# Mutating a minibinder against an Anaerobacillus FeS cluster biogenesis protein

The target was an FeS cluster biogenesis domain-containing protein from Anaerobacillus, possibly a single domain of it.

Target sequence: MEILFTEAAHNYINEYLKCEGALLLFYDTDGCGCAVNGVPVLFITSQKDVEMLEQIKTNGIPIYMYKKHTVFFDDQLNIDYVNGRLKLFSKNQVFVHKMAFKKLENHE

Starting binder, 71 residues: SEEEKRKLVEEIKELLEELEELMKKNGVESDFEEIYRDLSDEVYHISGNSLKEYRDYRRIVRKLIKLIKNQ

Here is the predicted structure of the unmutated complex.
Amino acid sequence: MEILFTEAAHNYINEYLKCEGALLLFYDTDGCGCAVNGVPVLFITSQKDVEMLEQIKTNGIPIYMYKKHTVFFDDQLNIDYVNGRLKLFSKNQVFVHKMAFKKLENHE
Amino acid sequence: SEEEKRKLVEEIKELLEELEELMKKNGVESDFEEIYRDLSDEVYHISGNSLKEYRDYRRIVRKLIKLIKNQ
């Protein structure tokens, strides 16, 4: 699995990532109760070593996923910055046109 | 076609049985139960899915089986 950022997406994300952050691509099924209708969310995180996280091949920005979430996406994804929002897509489909991008809250 | 869809549904049911067995054998039910249940509902209990949607479910189930086997 591979995730590629366009130059526009790279520049936008780095304004928020600062010097030591990493990204988590999360497949959020909260509220709907159906795994096949999840919504991708891009989190900024400082944790890289959680046992269930996998580092995804990318063109520069460190990005992680839960292993079980990878099954819902295509093997190659693109992230672009379009119309003031991040877009997640592959050659075959658009997963989300306006992807949420926010800082991951710490555990309780 | 409806015949194509029916054959695909039966194939996915067989894969779901394999997936459930693998989850139990590998002790990973808690990690995958929600995904398994939702896929099972789409295949056993929900009608109106397109042929493309069933092909997507088959791909997801196959990826889950592979993921568990490679742990």

The site comprised the target's Gly33–Val36 loop, a helical stretch carrying Lys67, Lys68, Thr70, Val71 and Phe72, the following Phe73–Asp75 loop, and Asn92 and Gln93. The binder approached with its second helix, including Phe32, Ile35, Asp38 and Leu39, and its third, including Tyr57, Ile60, Lys63, Leu64 and Leu67.

All structures and binding outcomes here were computed, not measured. Each step mutated the best design so far, called the template, and was compared with it.

## Step 1: R59T+K63Y+L64F

When the binder underwent R59T+K63Y+L64F, its complex was predicted to form far less readily. Binder Lys63 had packed on target Val71, hydrogen-bonded to the Phe73 backbone and formed a salt bridge with Asp75. Tyrosine lacks the necessary charge, a plausible cause, although the changes beside target Gln93 (position 59) and Val71 (position 64) may have contributed. No reliable pose emerged, and the starting design remained the template.

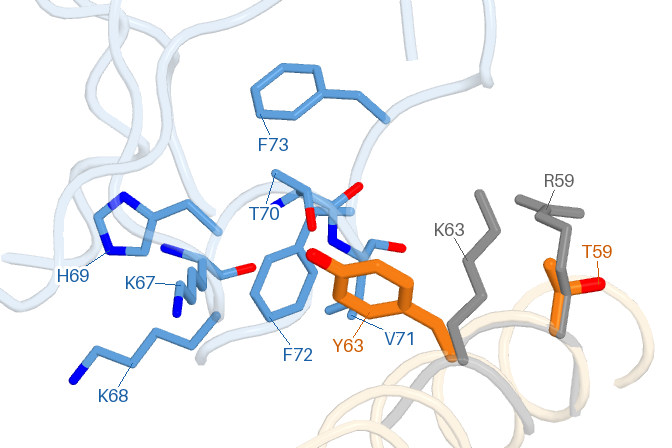
K63Y and R59T, laid onto the template's pose near target Val71, Phe72 and Phe73, with old side chains gray, new ones orange and target residues blue. Only one of the repeated predictions is pictured each time, with dashes for its possible hydrogen bonds; the text follows the consensus of the predictions, so the two can differ.

## Step 2: D31L+I35Y+R59S

My read on D31L+I35Y+R59S was a large loss in predicted affinity. Binder Ile35 had nestled against target Ala35, Lys68 and Phe72, whereas Asp31 and Arg59 only grazed Lys68 and Gln93, respectively. Tyrosine may have been too bulky for position 35, but the variant could not be placed with confidence.

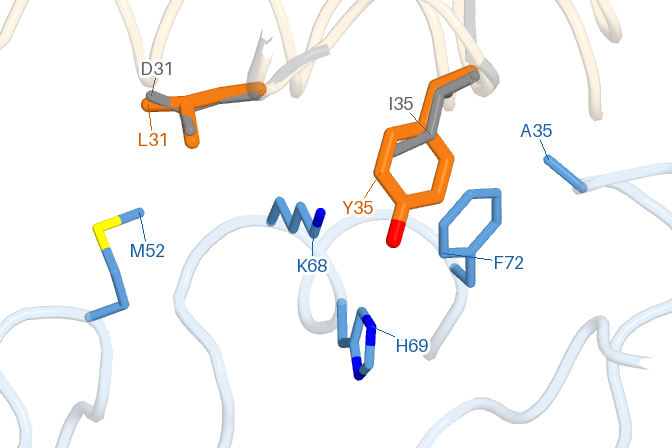
I35Y and D31L, laid onto the template's pose near target Ala35, Lys68 and Phe72.

## Step 3: E34H+I35W+D38W

Consider E34H+I35W+D38W, which greatly worsened modelled binding. Binder Glu34 had no lasting contact, but Asp38 had rested on target Cys34 and Ala35 and hydrogen-bonded to the Ala35 backbone. Tryptophans at 35 and 38, one helical turn apart, probably crowded this loop, though no dependable pose confirmed it.

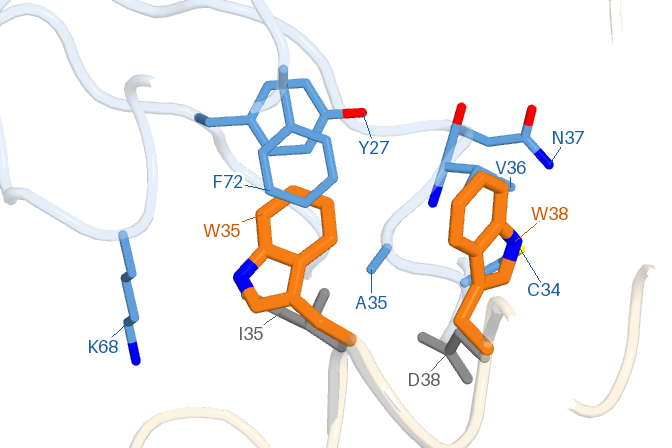
I35W and D38W, laid onto the template's pose near target Cys34, Ala35, Val36 and Phe72.

## Step 4: E42V+K63I

Predicted affinity after E42V+K63I was sharply reduced, and the binder's position became uncertain. Binder Glu42 had only brushed target Cys34 and Val36, so suspicion fell mainly on Lys63. Isoleucine offers carbon for packing, but no amine for the target's Phe73 backbone or Asp75.

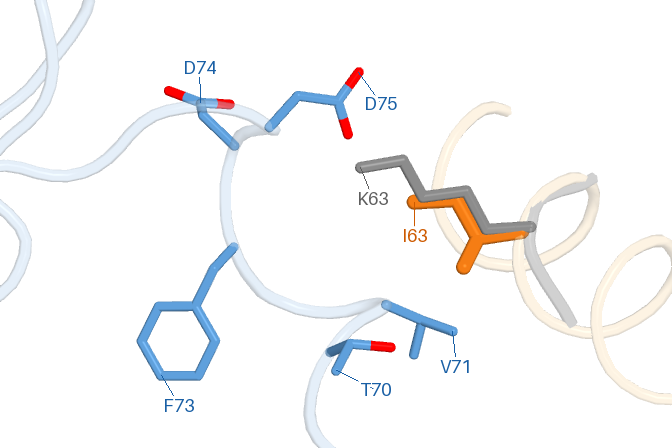
K63I, laid onto the template's pose near target Val71, Phe73 and Asp75.

## Step 5: R59Q+L67D

The computed consequence of R59Q+L67D for complex formation was a large loss, with no settled pose. Binder Leu67 had packed against target Lys67. Aspartate might seem a natural partner for lysine, but lysine also has a long hydrocarbon stem, which leucine probably covered better. The effect of altering binder Arg59, at the edge of target Gln93, could not be separated.

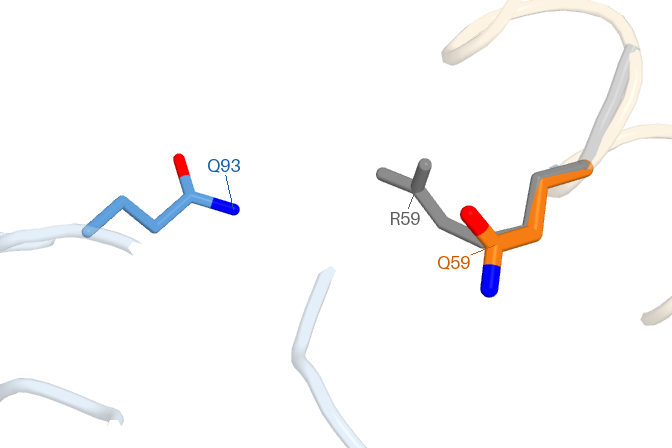
R59Q, laid onto the template's pose near target Gln93.

## Step 6: E34K

When the binder underwent E34K, its complex was predicted to form about as readily. Binder Glu34 had made no steady contact, and the lysine merely skimmed target Thr29, Gly33, Cys34 and Ala35. This peripheral position apparently tolerated a charge reversal, but the mutation was not kept at this step.

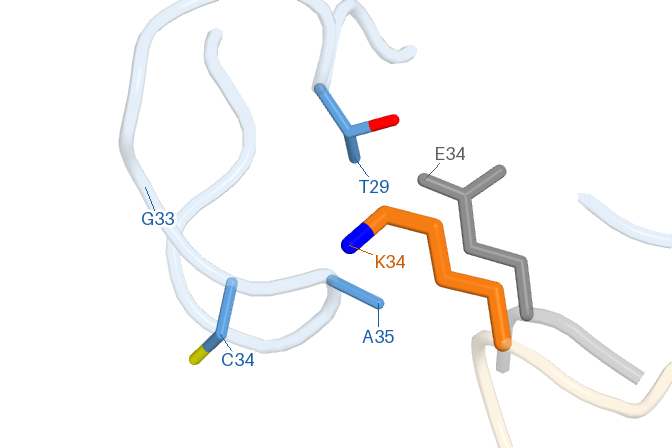
E34K beside target Thr29, Gly33, Cys34 and Ala35.

## Step 7: E42Q+D56T+R59M

My read on E42Q+D56T+R59M was a gain in predicted affinity. Where binder Arg59 had grazed target Gln93, Met59 packed on Phe73, and a flexible, nonpolar side chain suits an aromatic neighbour. Binder Gln42 still only brushed target Cys34 and Val36, while position 56 remained without steady contact. Methionine offered the most visible explanation, but removing two negative charges may also have mattered. All three mutations entered the template.

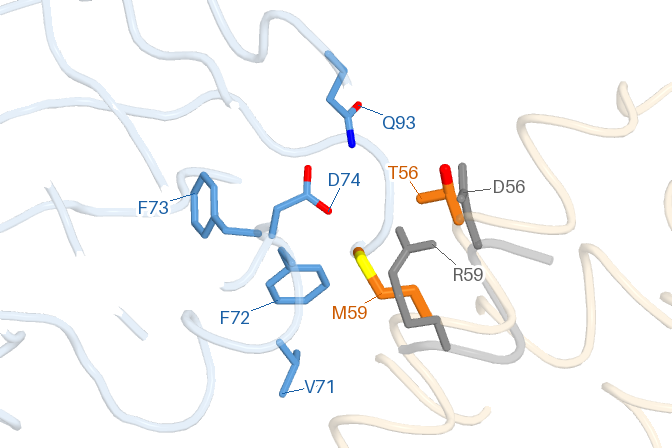
R59M and D56T near target Phe72, Phe73 and Gln93.

## Step 8: M59I+K63H

Consider M59I+K63H, which made modelled binding much worse and left no trustworthy pose. Branched isoleucine may not have reached target Phe73 as binder Met59 had. Histidine, shorter than lysine and mostly neutral, was also unlikely to preserve the salt bridge from position 63 to target Asp75.

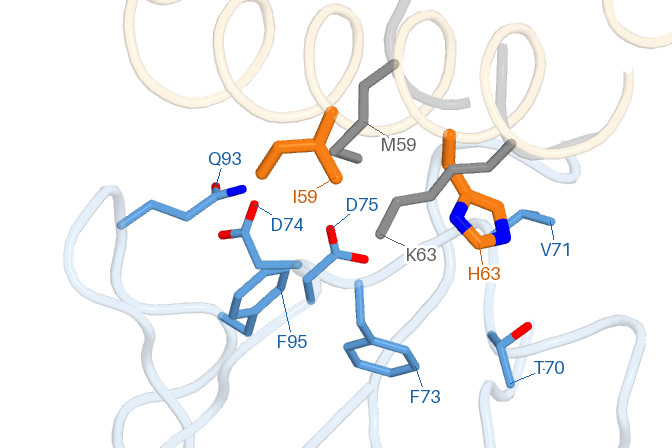
K63H and M59I near target Val71, Phe73 and Asp75.

## Step 9: Q42M+L67H

Predicted affinity after Q42M+L67H fell steeply, with no convincing placement of the binder. Binder Gln42 had been marginal to target Cys34 and Val36, while Leu67 had leaned on target Lys67. Replacing that aliphatic contact with a polar ring seemed the likelier problem.

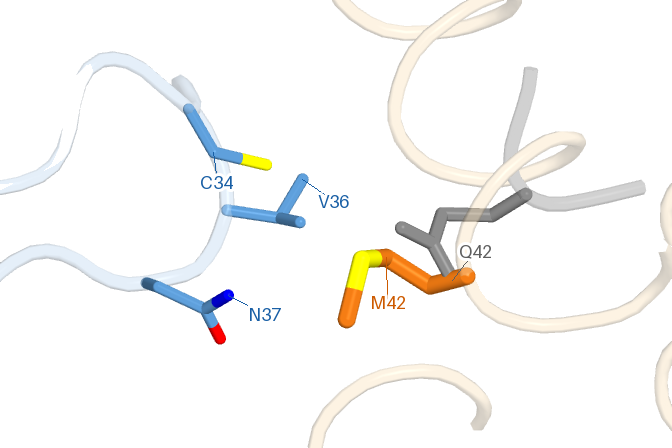
Q42M near target Cys34, Val36 and Asn37.

## Step 10: L39Y+I60W

For L39Y+I60W, the computed consequence was a large loss in complex formation. Binder Leu39 had packed on target Val36, and Ile60 on Phe72. The pose became unreliable, perhaps because large rings held the surfaces apart: a hydrophobic patch needs matching shape as well as matching chemistry.

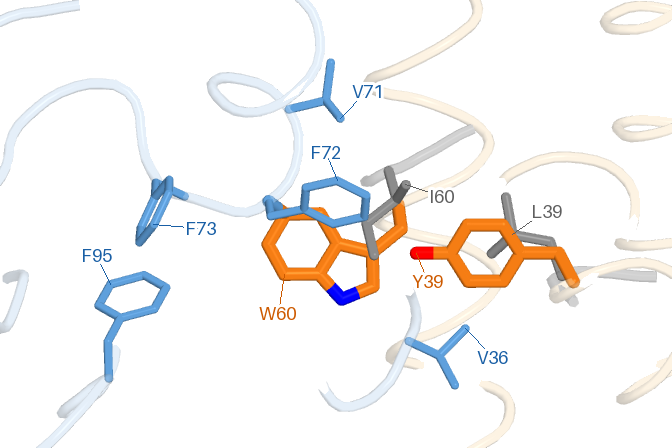
I60W and L39Y near target Val36, Val71 and Phe72.

## Step 11: D38E+L64I

When the binder underwent D38E+L64I, its complex was expected to form about as readily. Binder Glu38 packed on target Cys34 and Val36 but lacked aspartate's backbone hydrogen bond, and Ile64 retained the Val71 contact. Binder Ile35 left target Ala35 as Glu34 reached it, Met59 met target Phe72, and Lys63 added a hydrogen bond to the target's Thr70 backbone. These exchanges seemingly cancelled, and the template stood.

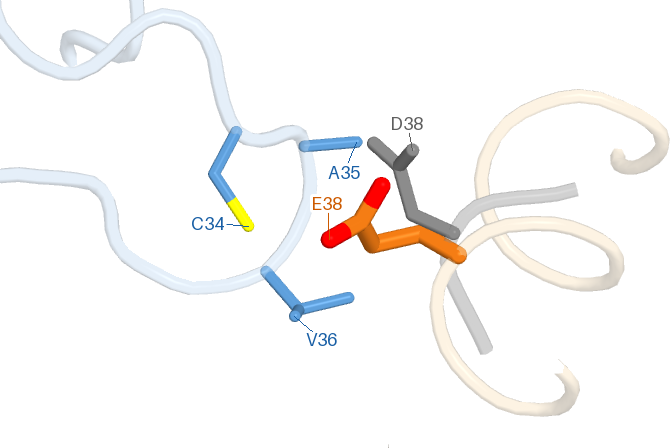
D38E beside target Cys34, Ala35 and Val36.

## Step 12: I35F+L67V

My read on I35F+L67V was a severe loss in predicted affinity, with no credible pose. Binder Ile35 had lain against target Ala35 and Phe72, and a third aromatic replacement suggested limited room there. However, valine may also have been too short to maintain binder Leu67's contact with target Lys67.

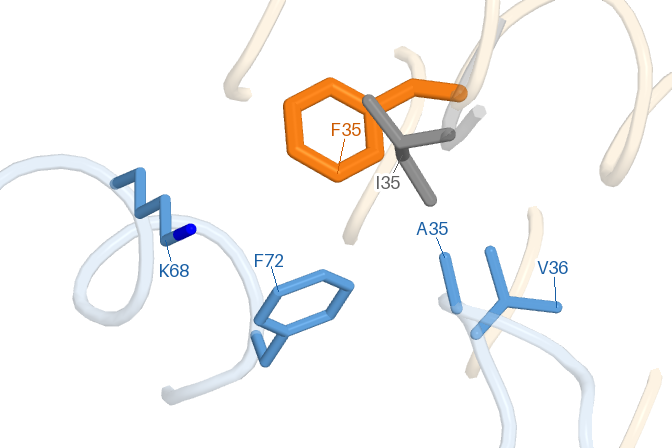
I35F near target Ala35, Lys68 and Phe72.

## Step 13: I60L+K63Q+L64I

Consider I60L+K63Q+L64I, which greatly worsened modelled binding and left the pose unresolved. L64I, facing target Val71, had been tolerated in step 11, which pointed to the other mutations. Glutamine at 63 could donate hydrogen bonds but not form the salt bridge with target Asp75, and leucine at 60 may have fitted target Phe72 differently.

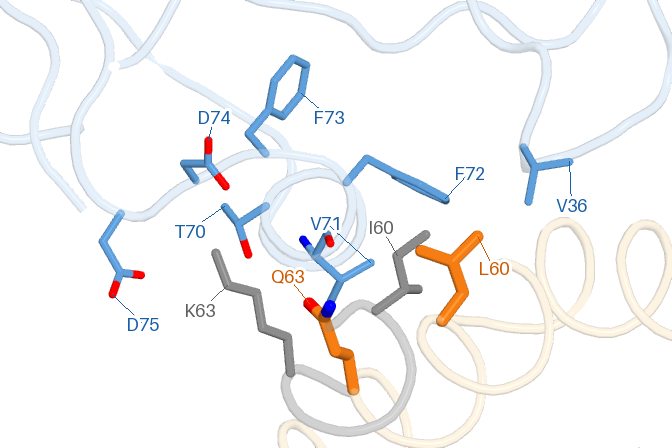
K63Q and I60L near target Val71, Phe72, Phe73 and Asp75.

## Step 14: D38S+L67M

Predicted affinity after D38S+L67M was essentially unchanged. Binder Ser38 touched target Val36, giving up aspartate's contacts with Cys34 and Ala35, including the hydrogen bond. Binder Met67 kept target Lys67 and also reached Val71. Its longer nonpolar chain may have offset a loss at 38. Neither mutation was retained.

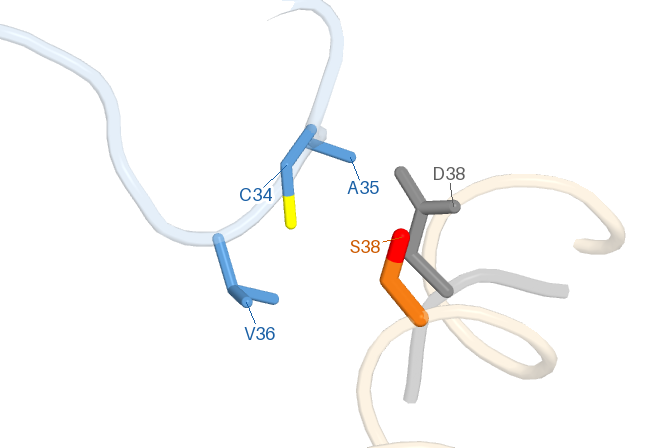
D38S beside target Cys34, Ala35 and Val36.

## Step 15: F32L

The computed consequence of F32L for complex formation was a gain. In this template, binder Phe32 no longer had a steady contact, whereas Leu32 packed on target Lys68. Binder Asp31 gained packing and a salt bridge with that lysine, and Met59 reached target Phe72, although Ile35 lost target Ala35. The smaller side chain perhaps let the helix settle more favorably. This isolated mutation joined the template.

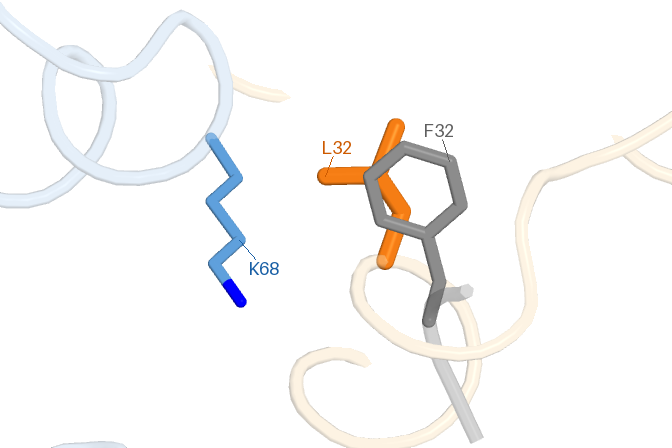
F32L beside target Lys68.

## Step 16: M23I+E34K

When the binder underwent M23I+E34K, its complex was predicted to form more readily. Binder Lys34 hydrogen-bonded to the target's Gly33 backbone, where glutamate had made no steady contact; an amine suits a backbone carbonyl. Position 23, in the first helix, stayed out of the interface. Because E34K alone had made little difference in step 6, the gain may have depended on Ile23 or on the newer template. Both mutations were carried forward.

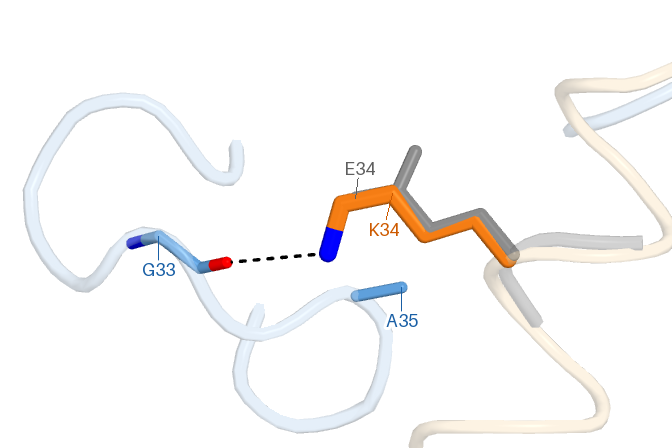
E34K beside target Gly33 and Ala35.

## Step 17: D31E+D38S+I60L

My read on D31E+D38S+I60L was a large loss in predicted affinity, without a dependable pose. The mutations altered binder Asp31's salt bridge partner geometry with target Lys68, Asp38's hold on the target's Cys34 and Ala35, and Ile60's fit against target Phe72. D38S had been tolerated alongside L67M, whereas I60L had now appeared in two large losses. That cast suspicion on leucine without isolating it.

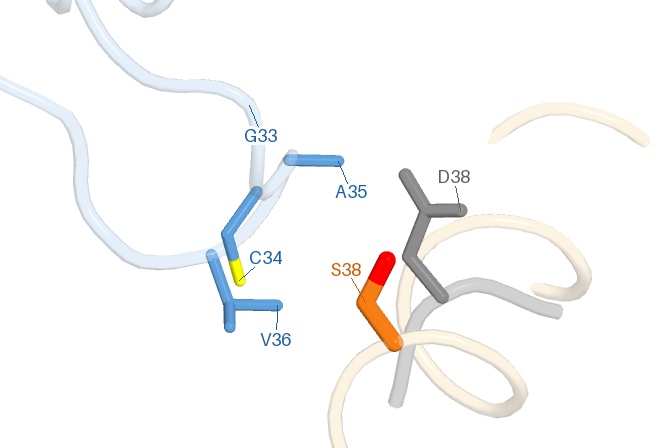
D38S near target Gly33, Cys34, Ala35 and Val36.

## Step 18: E33I+K52Q

Consider E33I+K52Q, which improved modelled binding. Binder position 33 had no steady target contact before or after, and position 52 went from grazing target Val94 to grazing Asn92 and Gln93. Binder Leu32 even lost its packing on target Lys68. The contacts did not explain the gain. Both mutations entered the template.

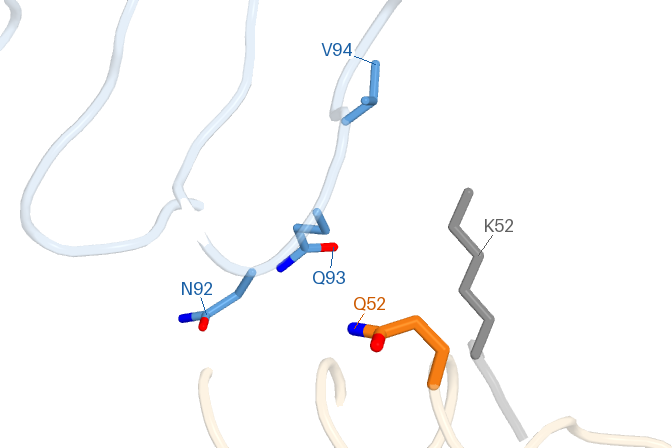
K52Q near target Asn92, Gln93 and Val94.

## Step 19: S40Y

Predicted affinity after S40Y was about the same. Neither serine nor tyrosine at binder position 40 engaged the target, although binder Tyr57 regained packing on target Val36. The added bulk apparently lay outside the interface, and the mutation was not kept.

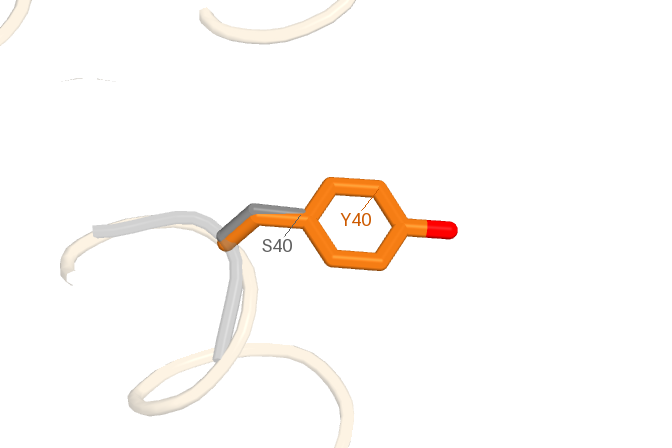
S40Y, with no target residue close enough to be drawn.

## The final design

The best design was the template from step 18, carrying M23I+F32L+E33I+E34K+E42Q+K52Q+D56T+R59M. It was predicted to bind far better than the starting design, with a confidently modelled interface.

Final binder: SEEEKRKLVEEIKELLEELEELIKKNGVESDLIKIYRDLSDQVYHISGNSLQEYRTYRMIVRKLIKLIKNQ

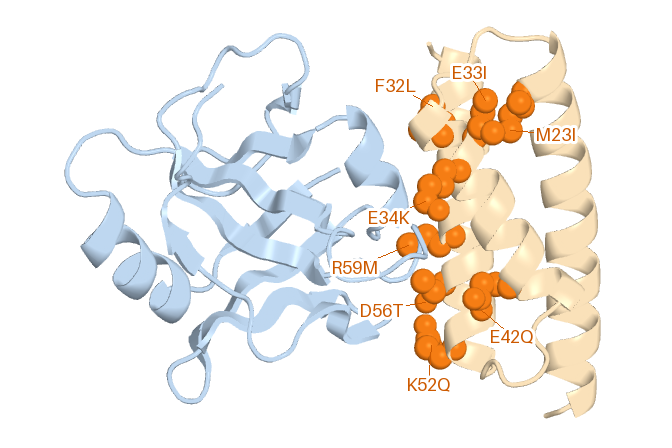
The whole final complex, with the target pale blue, the binder pale orange and the side chains that differ from the start as orange spheres.

## What the predictions favored

The predictions favored an aliphatic core against the target's hydrophobic patch. Binder Ile35 packed on target Phe72, Leu39 on Val36, and Ile60 on both. Binder Met59 covered target Phe72, Phe73 and Asp74, and Leu67 met target Lys67 and Val71. Methionine was tolerated at 67, while leucine outperformed phenylalanine at 32.

Around that core, they favored well-placed polar groups. Binder Lys63 packed on target Val71 while engaging the Phe73 backbone and Asp75, and Asp31 paired with target Lys68. Binder Lys34 and Asp38 hydrogen-bonded to the backbone of target Gly33 and Ala35, respectively, although position 38 could accept glutamate or serine in some combinations. Binder Thr56, at first without steady contact, ended up hydrogen-bonded to target Gln93.

The predictions disfavored variants that replaced Lys63 or Ile60, put aromatic rings at 35, 38, 39 or 64, or placed short or polar side chains at 59 or 67. Each of those losses involved several mutations, so they gave reason for caution at these positions without establishing the cost of any single change.